Student: The target is a phage gp6-like head-tail connector protein from Lachnospiraceae, with this sequence: MTAYVEYEFYANDYLNGKQNVIDEKDFSYWAFMASAEIARNTFNRIDTAAIPDEARYCCCEIAEKLCAFEKMKDDSGRILQSYGNDGETGTYMAGDMTENAVNNSIHKIIRKWLGNTGLLYCGV

The starting minibinder is: SSFQMRLFVNLAEFILQMKSEEDRKEGIKVFAKVLENSSFFDKLLKDLSEEDEKRLRSLISELRKSVDNDDDAEKIASKLKELVDFFREKFLQ

Tutor: Every structure here is modeled, and every verdict on binding is a prediction drawn from those models rather than a measurement.

Student: What happens with F3M, in the binder's first helix?

Tutor: The swap is predicted to be deleterious. Binder Phe3 rests against target Leu66, Phe69, Glu99 and Val102. Methionine keeps the others but loses Leu66, which suggests that a thin, flexible chain covers this largely nonpolar patch less well than a ring. The starting design remains the baseline.

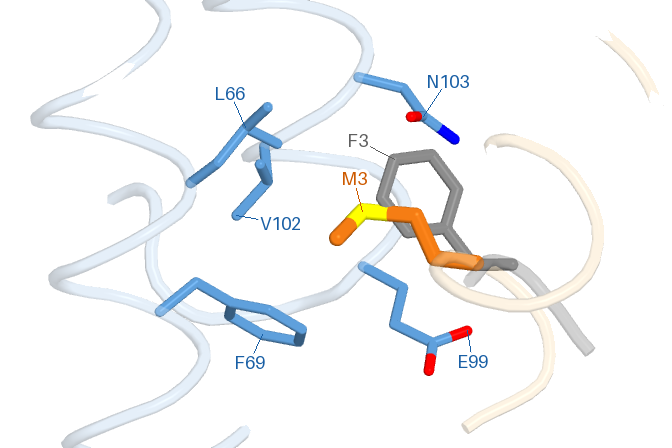
F3M near target Leu66, Phe69, Glu99 and Val102, with the old binder overlaid on the new pose, the old side chain gray, the new one orange and target residues blue. The close-ups each come from a single predicted structure, whose polar contacts are dashed; the discussion ignores those that don't recur across predictions.

Student: How about L11I, further along that helix?

Tutor: This is expected to enhance affinity greatly. Binder Leu11 touches target Phe32, Met33 and Ala36, whereas isoleucine touches only Met33 and Ala36. Binder Phe8 also loses contact with target Tyr29 and Met33. Isoleucine branches closer to the backbone and may seat the helix differently, but the contacts alone don't explain the gain. This variant becomes the baseline.

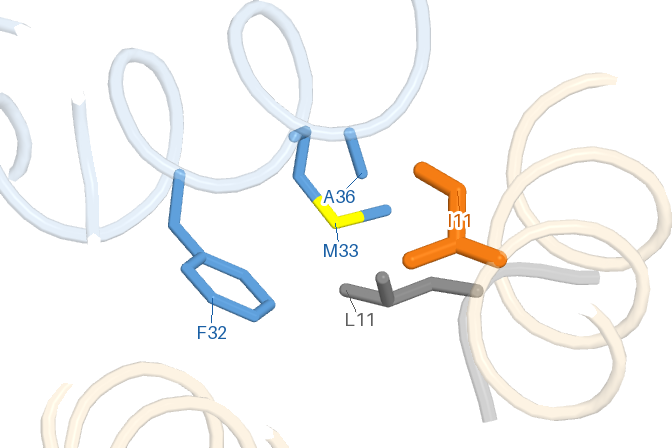
L11I beside target Phe32, Met33 and Ala36.

Student: What does D23Y do in the second helix?

Tutor: It is expected to reduce affinity, so aspartate stays. Binder Asp23 forms a backbone-to-backbone hydrogen bond with target Met1, and tyrosine preserves it. With that contact unchanged, the cause is unclear, though a small, negatively charged side chain may suit the start of the target chain better than a bulky ring.

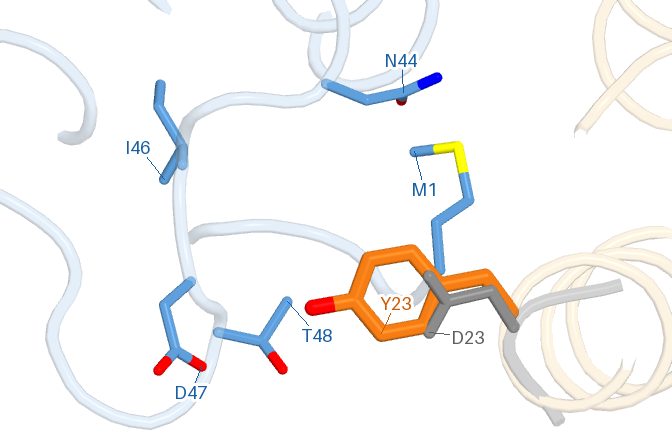
D23Y with target Met1, Asn44, Ile46, Asp47 and Thr48.

Student: And F14E, back in the first helix?

Tutor: That is predicted to be strongly deleterious, and it is dropped. Binder Phe14 lies against target Ala39 and Arg40, and glutamate trades this packing for a salt bridge to Arg40. Binder Phe8 and Ile11 pick up contacts, but binder Ile15 loses target Phe32, and binder Asp42 loses its salt bridge to target Lys25. A charge pair seems a poor substitute for the ring's broad surface.

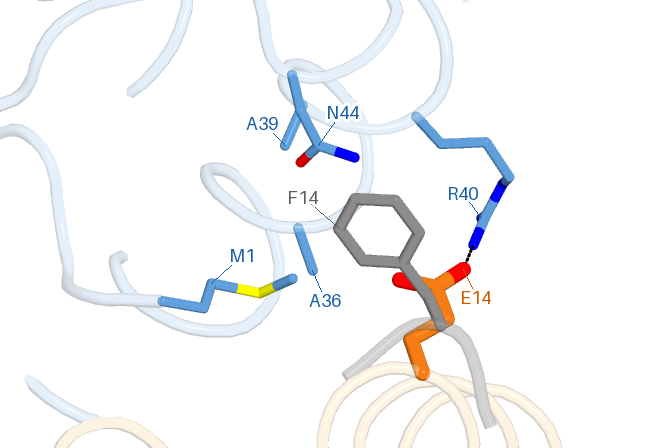
F14E among target Ala36, Ala39, Arg40 and Asn44.

Student: What about S38I, in the loop between the second and third helices?

Tutor: Affinity is expected to fall sharply, so the baseline keeps serine. Both side chains contact target Tyr29, but the variant lacks the salt bridge from binder Asp42 to target Lys25. Perhaps the turn accommodates a small polar residue better than a branched hydrophobic one, although the local contact doesn't account for so large an effect.

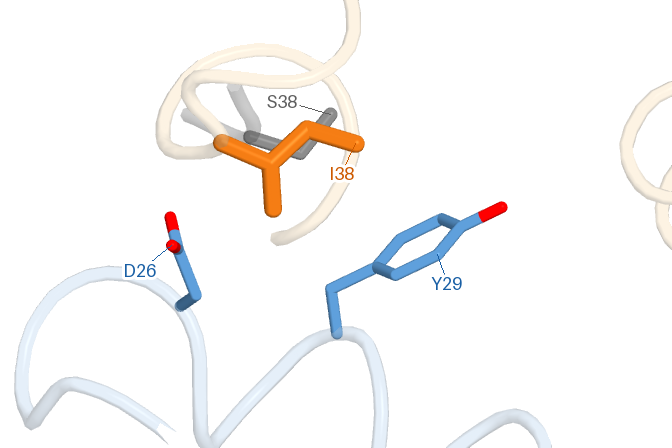
S38I next to target Asp26 and Tyr29.

Student: How does G27A fare in the second helix?

Tutor: It is predicted to be beneficial. Glycine and alanine both only graze target Met1 and Phe32. Nearby, however, binder Phe14 gains contact with target Asn44, and binder Asp23 adds a hydrogen bond to the backbone of target Met1. Alanine favors a helix more than glycine does, so it may steady this region. G27A joins L11I in the baseline.

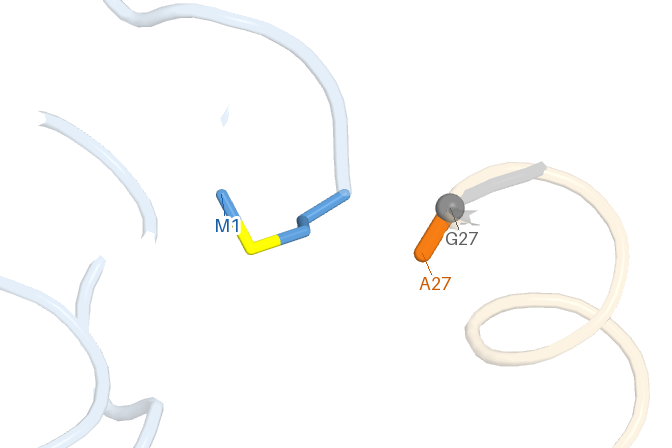
G27A shown with target Met1.

Student: On that baseline, what is the effect of D23V?

Tutor: The prediction is deleterious, and the swap is left out. Binder Asp23 now hydrogen bonds to the backbone of target Met1 through both its own backbone and its side chain, and also bonds to target Asn44. Valine has no polar side-chain atoms and merely brushes those residues. Contacts from binder Ser1 to target Lys73 and from binder Glu26 to target Thr2 disappear too.

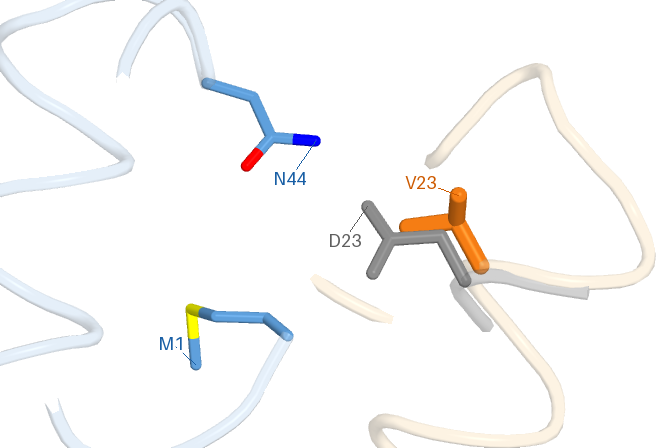
D23V alongside target Met1 and Asn44.

Student: What about E26W, a turn further along?

Tutor: This variant is expected to reduce affinity and is set aside. Binder Glu26 sits against target Thr2, while tryptophan hardly engages Thr2 or Met1. Binder Val30 picks up Thr2, and binder Gln4 bonds to target Tyr29, but binder Asp23 loses its hydrogen bonds to target Met1 and Asn44. The large ring may disturb that polar arrangement.

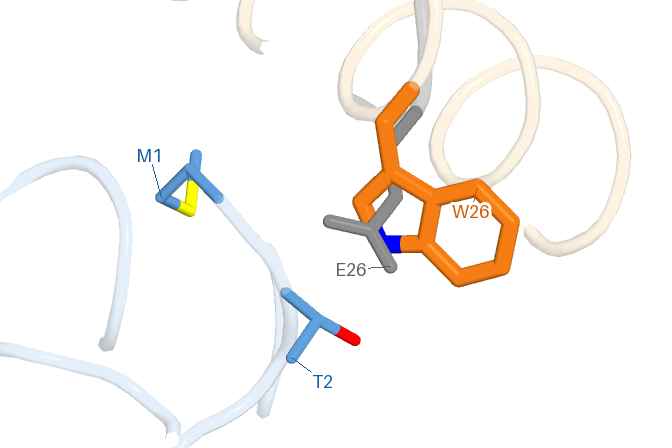
E26W near target Met1 and Thr2.

Student: What if binder Phe14 becomes leucine, F14L?

Tutor: A large loss of affinity is predicted, so phenylalanine stays. Its ring spans target Ala39, Arg40 and Asn44, whereas leucine reaches only Ala36. Despite some new contacts along the first helix, binder Ile15 loses target Phe32 and binder Asp23 loses its side-chain hydrogen bonds. Taken with F14E, this suggests that the site needs the ring's reach and flat shape, beyond simple hydrophobicity.

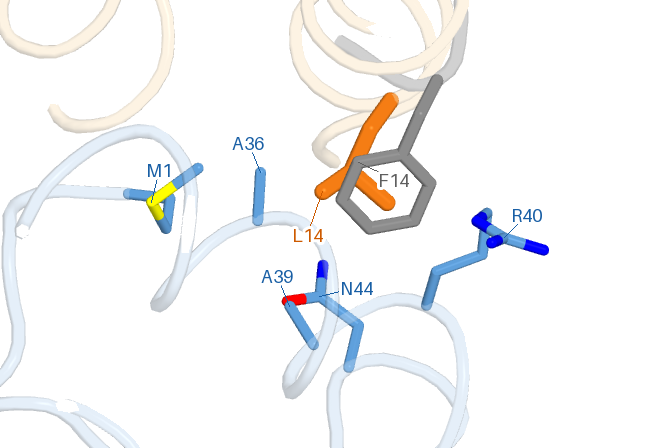
F14L with target Ala36, Ala39, Arg40 and Asn44.

Student: How does D23A compare with the baseline?

Tutor: It is predicted to be deleterious and isn't kept. Alanine gives up the hydrogen bonds to target Met1 and Asn44, and binder Phe14 and Glu26 lose target Asn44 and Thr2, respectively. Since tyrosine, valine and alanine all fall short, size alone is an unlikely explanation. Aspartate's carboxylate probably matters.

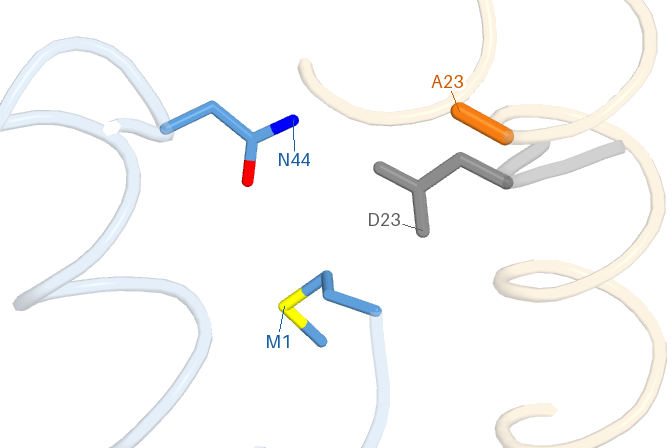
D23A beside target Met1 and Asn44.

Student: And R6Y, in the first helix?

Tutor: That swap is expected to reduce affinity, leaving the baseline as it is. Binder Arg6 forms a salt bridge with target Glu99, while tyrosine only skims target Asn103. New contacts elsewhere, including binder Ile11 with target Glu37, apparently don't make up for removing a long, positive side chain from its acidic partner.

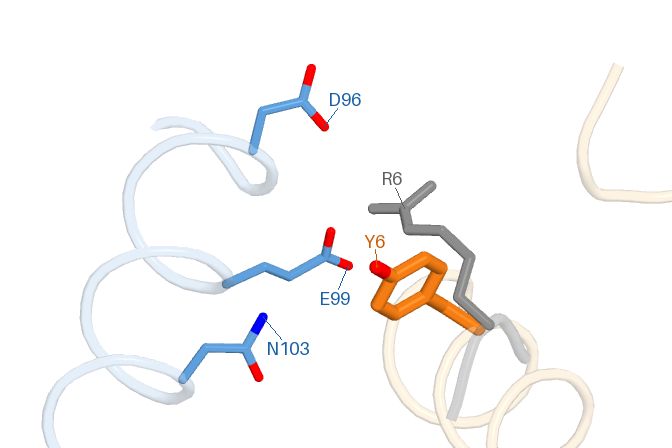
R6Y with target Asp96, Glu99 and Asn103.

Student: What comes of V30A, in the second helix?

Tutor: It is predicted to be neutral. Binder Val30 touches target Phe32, and alanine keeps that contact while adding target Thr2. Binder Ala27 gains packing against target Met1 as binder Asp23 loses its bonds to that residue, so gains and losses may roughly cancel. Valine stays in the baseline.

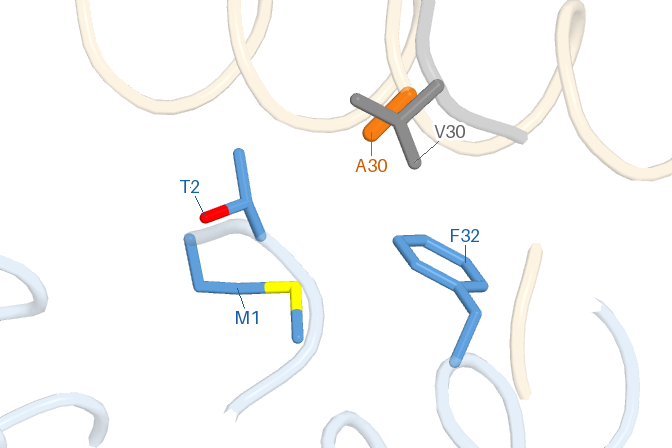
V30A near target Met1, Thr2 and Phe32.

Student: What about the neighboring swap, F31M?

Tutor: Little change in affinity is expected. Binder Phe31 contacts target Phe32 and Met33, and methionine holds on to Phe32 alone. Elsewhere, binder Gln4 gains target Tyr29 while binder Phe3 loses target Val102, among other shifts. A flexible nonpolar chain seems adequate here, unlike at binder position 3, but the swap isn't carried forward.

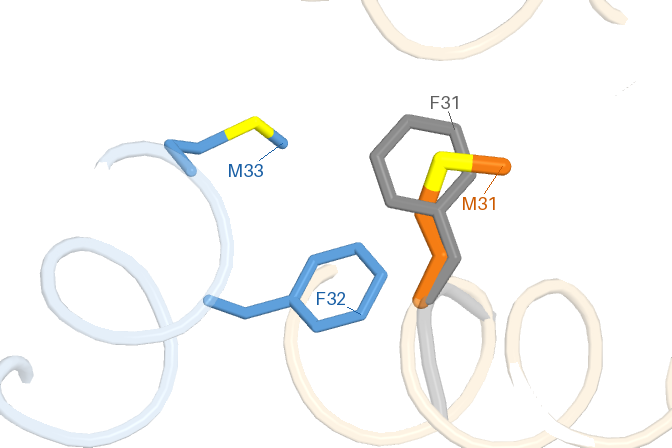
F31M beside target Phe32 and Met33.

Student: How does Q4N turn out, near the start of the first helix?

Tutor: It is expected to enhance affinity. Binder Gln4 lies against target Trp30 and Glu70. Asparagine keeps the Trp30 contact and hydrogen bonds to Glu70 and the backbone of target Leu66. Being a carbon shorter, it appears to place its amide better. Binder Phe3, Ile11 and Phe40 also gain target Asn103, Glu37 and Trp30, respectively, though binder Asp23 loses its bond to target Asn44. The baseline takes on Q4N.

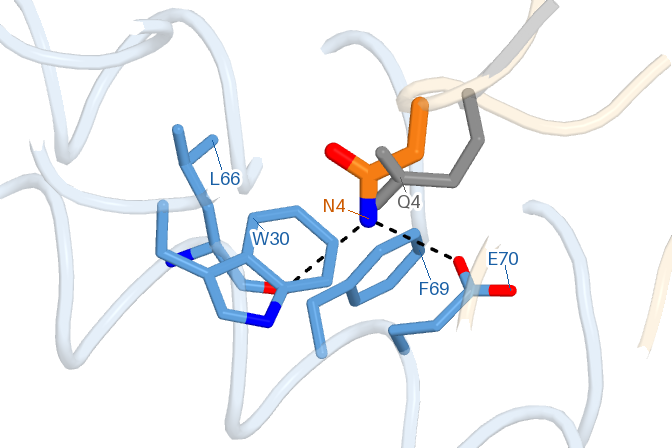
Q4N among target Trp30, Leu66, Phe69 and Glu70.

Student: With binder Asn4 in place, what does F14L do?

Tutor: It is again predicted to be deleterious, though less severely. Leucine gives up the ring's contacts with target Ala39, Arg40 and Asn44 and finds no lasting partner. Binder Met18 and Asp23 also lose their contacts with target Met1. Phenylalanine is retained, now favored over leucine in different backgrounds.

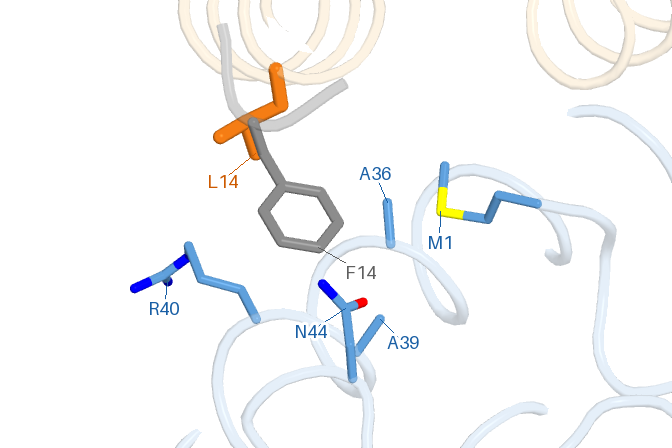
F14L shown with target Met1, Ala39, Arg40 and Asn44.

Student: What happens with F40A, in the third helix?

Tutor: Reduced affinity is expected, so the ring stays. Binder Phe40 touches target Tyr29, Trp30 and Glu70, and alanine no longer reaches Glu70. Binder Asn4 also loses target Trp30 and its bond to the backbone of target Leu66. This suggests that Phe40 helps shape the site where Asn4 sits.

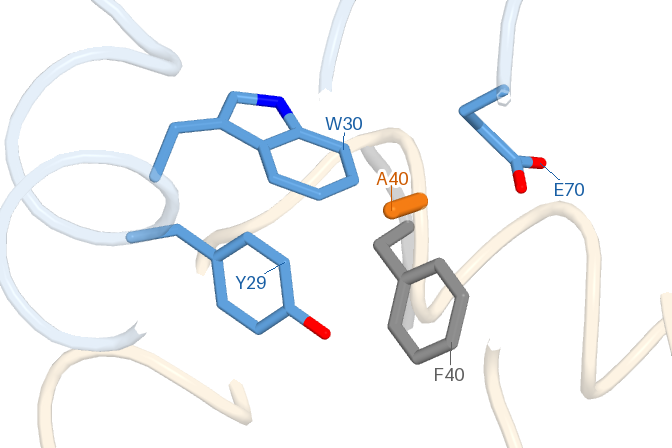
F40A next to target Tyr29, Trp30 and Glu70.

Student: And N4W?

Tutor: This is predicted to be strongly deleterious, and asparagine is kept. Tryptophan lies against target Trp30, Leu66, Phe69 and Glu70, but forfeits the hydrogen bonds to Leu66 and Glu70. The salt bridge from binder Arg6 to target Glu99 goes too, and binder Ile11 and Ile15 lose target Glu37 and Phe32, respectively. The added bulk may shift the helix, gaining local packing at a cost further along.

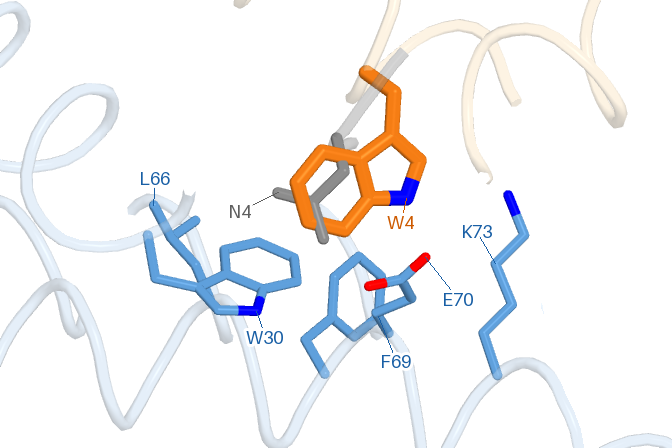
N4W among target Trp30, Leu66, Phe69, Glu70 and Lys73.

Student: What does L35I do, late in the second helix?

Tutor: The prediction is neutral, and leucine remains. Binder Leu35 leans on target Tyr29, which isoleucine scarcely reaches, and the backbone hydrogen bond from binder Asn37 to target Lys25 is lost. Neither contact seems decisive. The same chemical change brings a large predicted gain at binder position 11, so its value depends on the surroundings.

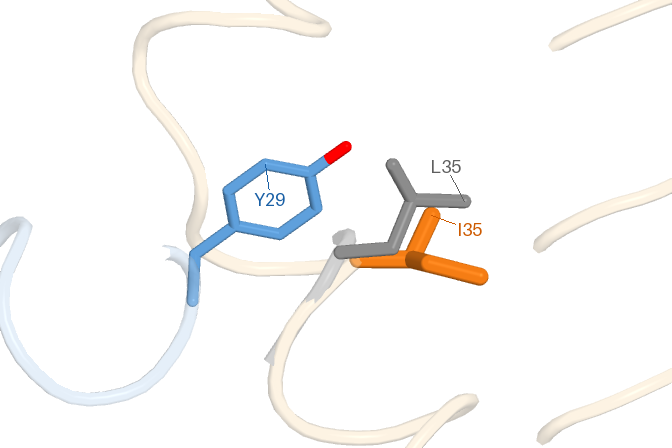
L35I beside target Tyr29.

Student: How about V30T?

Tutor: Affinity is expected to stay about the same, and the baseline is unchanged. Threonine resembles valine in shape, with a hydroxyl replacing a methyl, and it keeps the contact with target Phe32. Together with V30A, this suggests that the position tolerates various small side chains.

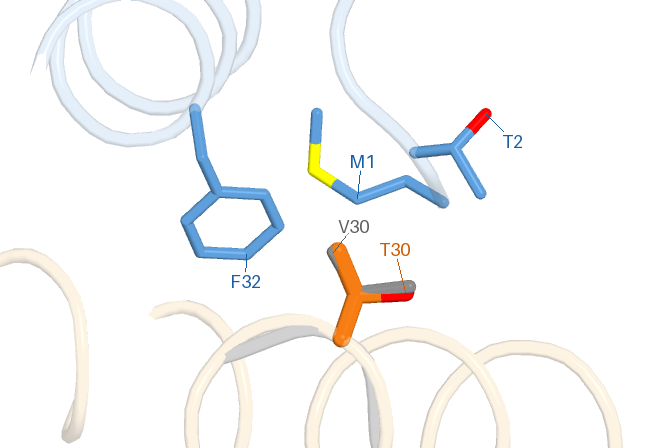
V30T with target Met1, Thr2 and Phe32.

Student: Which design comes out best overall?

Tutor: The one carrying Q4N, L11I and G27A. It is expected to have much higher affinity than the starting design, and its interface is predicted with confidence. Its sequence is: SSFNMRLFVNIAEFILQMKSEEDRKEAIKVFAKVLENSSFFDKLLKDLSEEDEKRLRSLISELRKSVDNDDDAEKIASKLKELVDFFREKFLQ

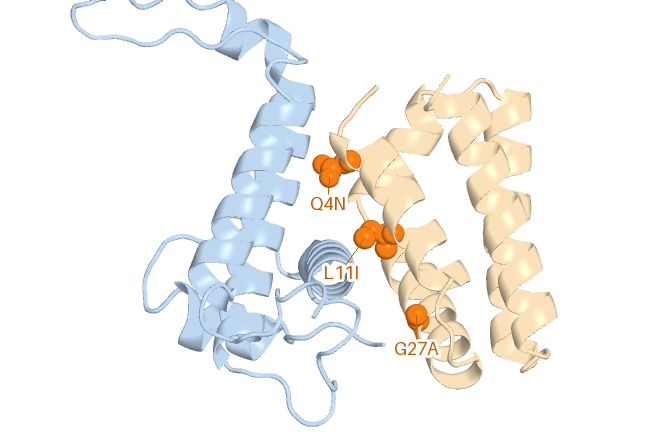
The whole final complex, with the target pale blue, the binder pale orange and the side chains that differ from the start as orange spheres.

Student: So what does this target want from a binder?

Tutor: The predictions favor a first helix with closely fitted hydrophobic side chains. That means aromatic Phe3 against target Leu66, Phe69 and Val102, branched Ile11 over target Met33, Ala36 and Glu37, and aromatic Phe14 across target Ala39, Arg40 and Asn44. From the third helix, they favor the ring of Phe40 against target Tyr29, Trp30 and Glu70.

They also favor well-placed polar groups: the short amide of binder Asn4 for target Glu70 and the Leu66 backbone, positive binder Arg6 for target Glu99, and acidic binder Asp23 beside target Met1. Small residues suit binder positions 27 and 38, with alanine preferred to glycine in the helix and serine to isoleucine in the loop. Binder positions 30, 31 and 35 accept modest changes with no predicted gain.

The predictions argue against replacing the rings at binder positions 3, 14 and 40, removing the charges at 6 and 23, and putting bulky hydrophobic side chains at 4, 26 or 38. Here they favor small adjustments of length and branching over added bulk.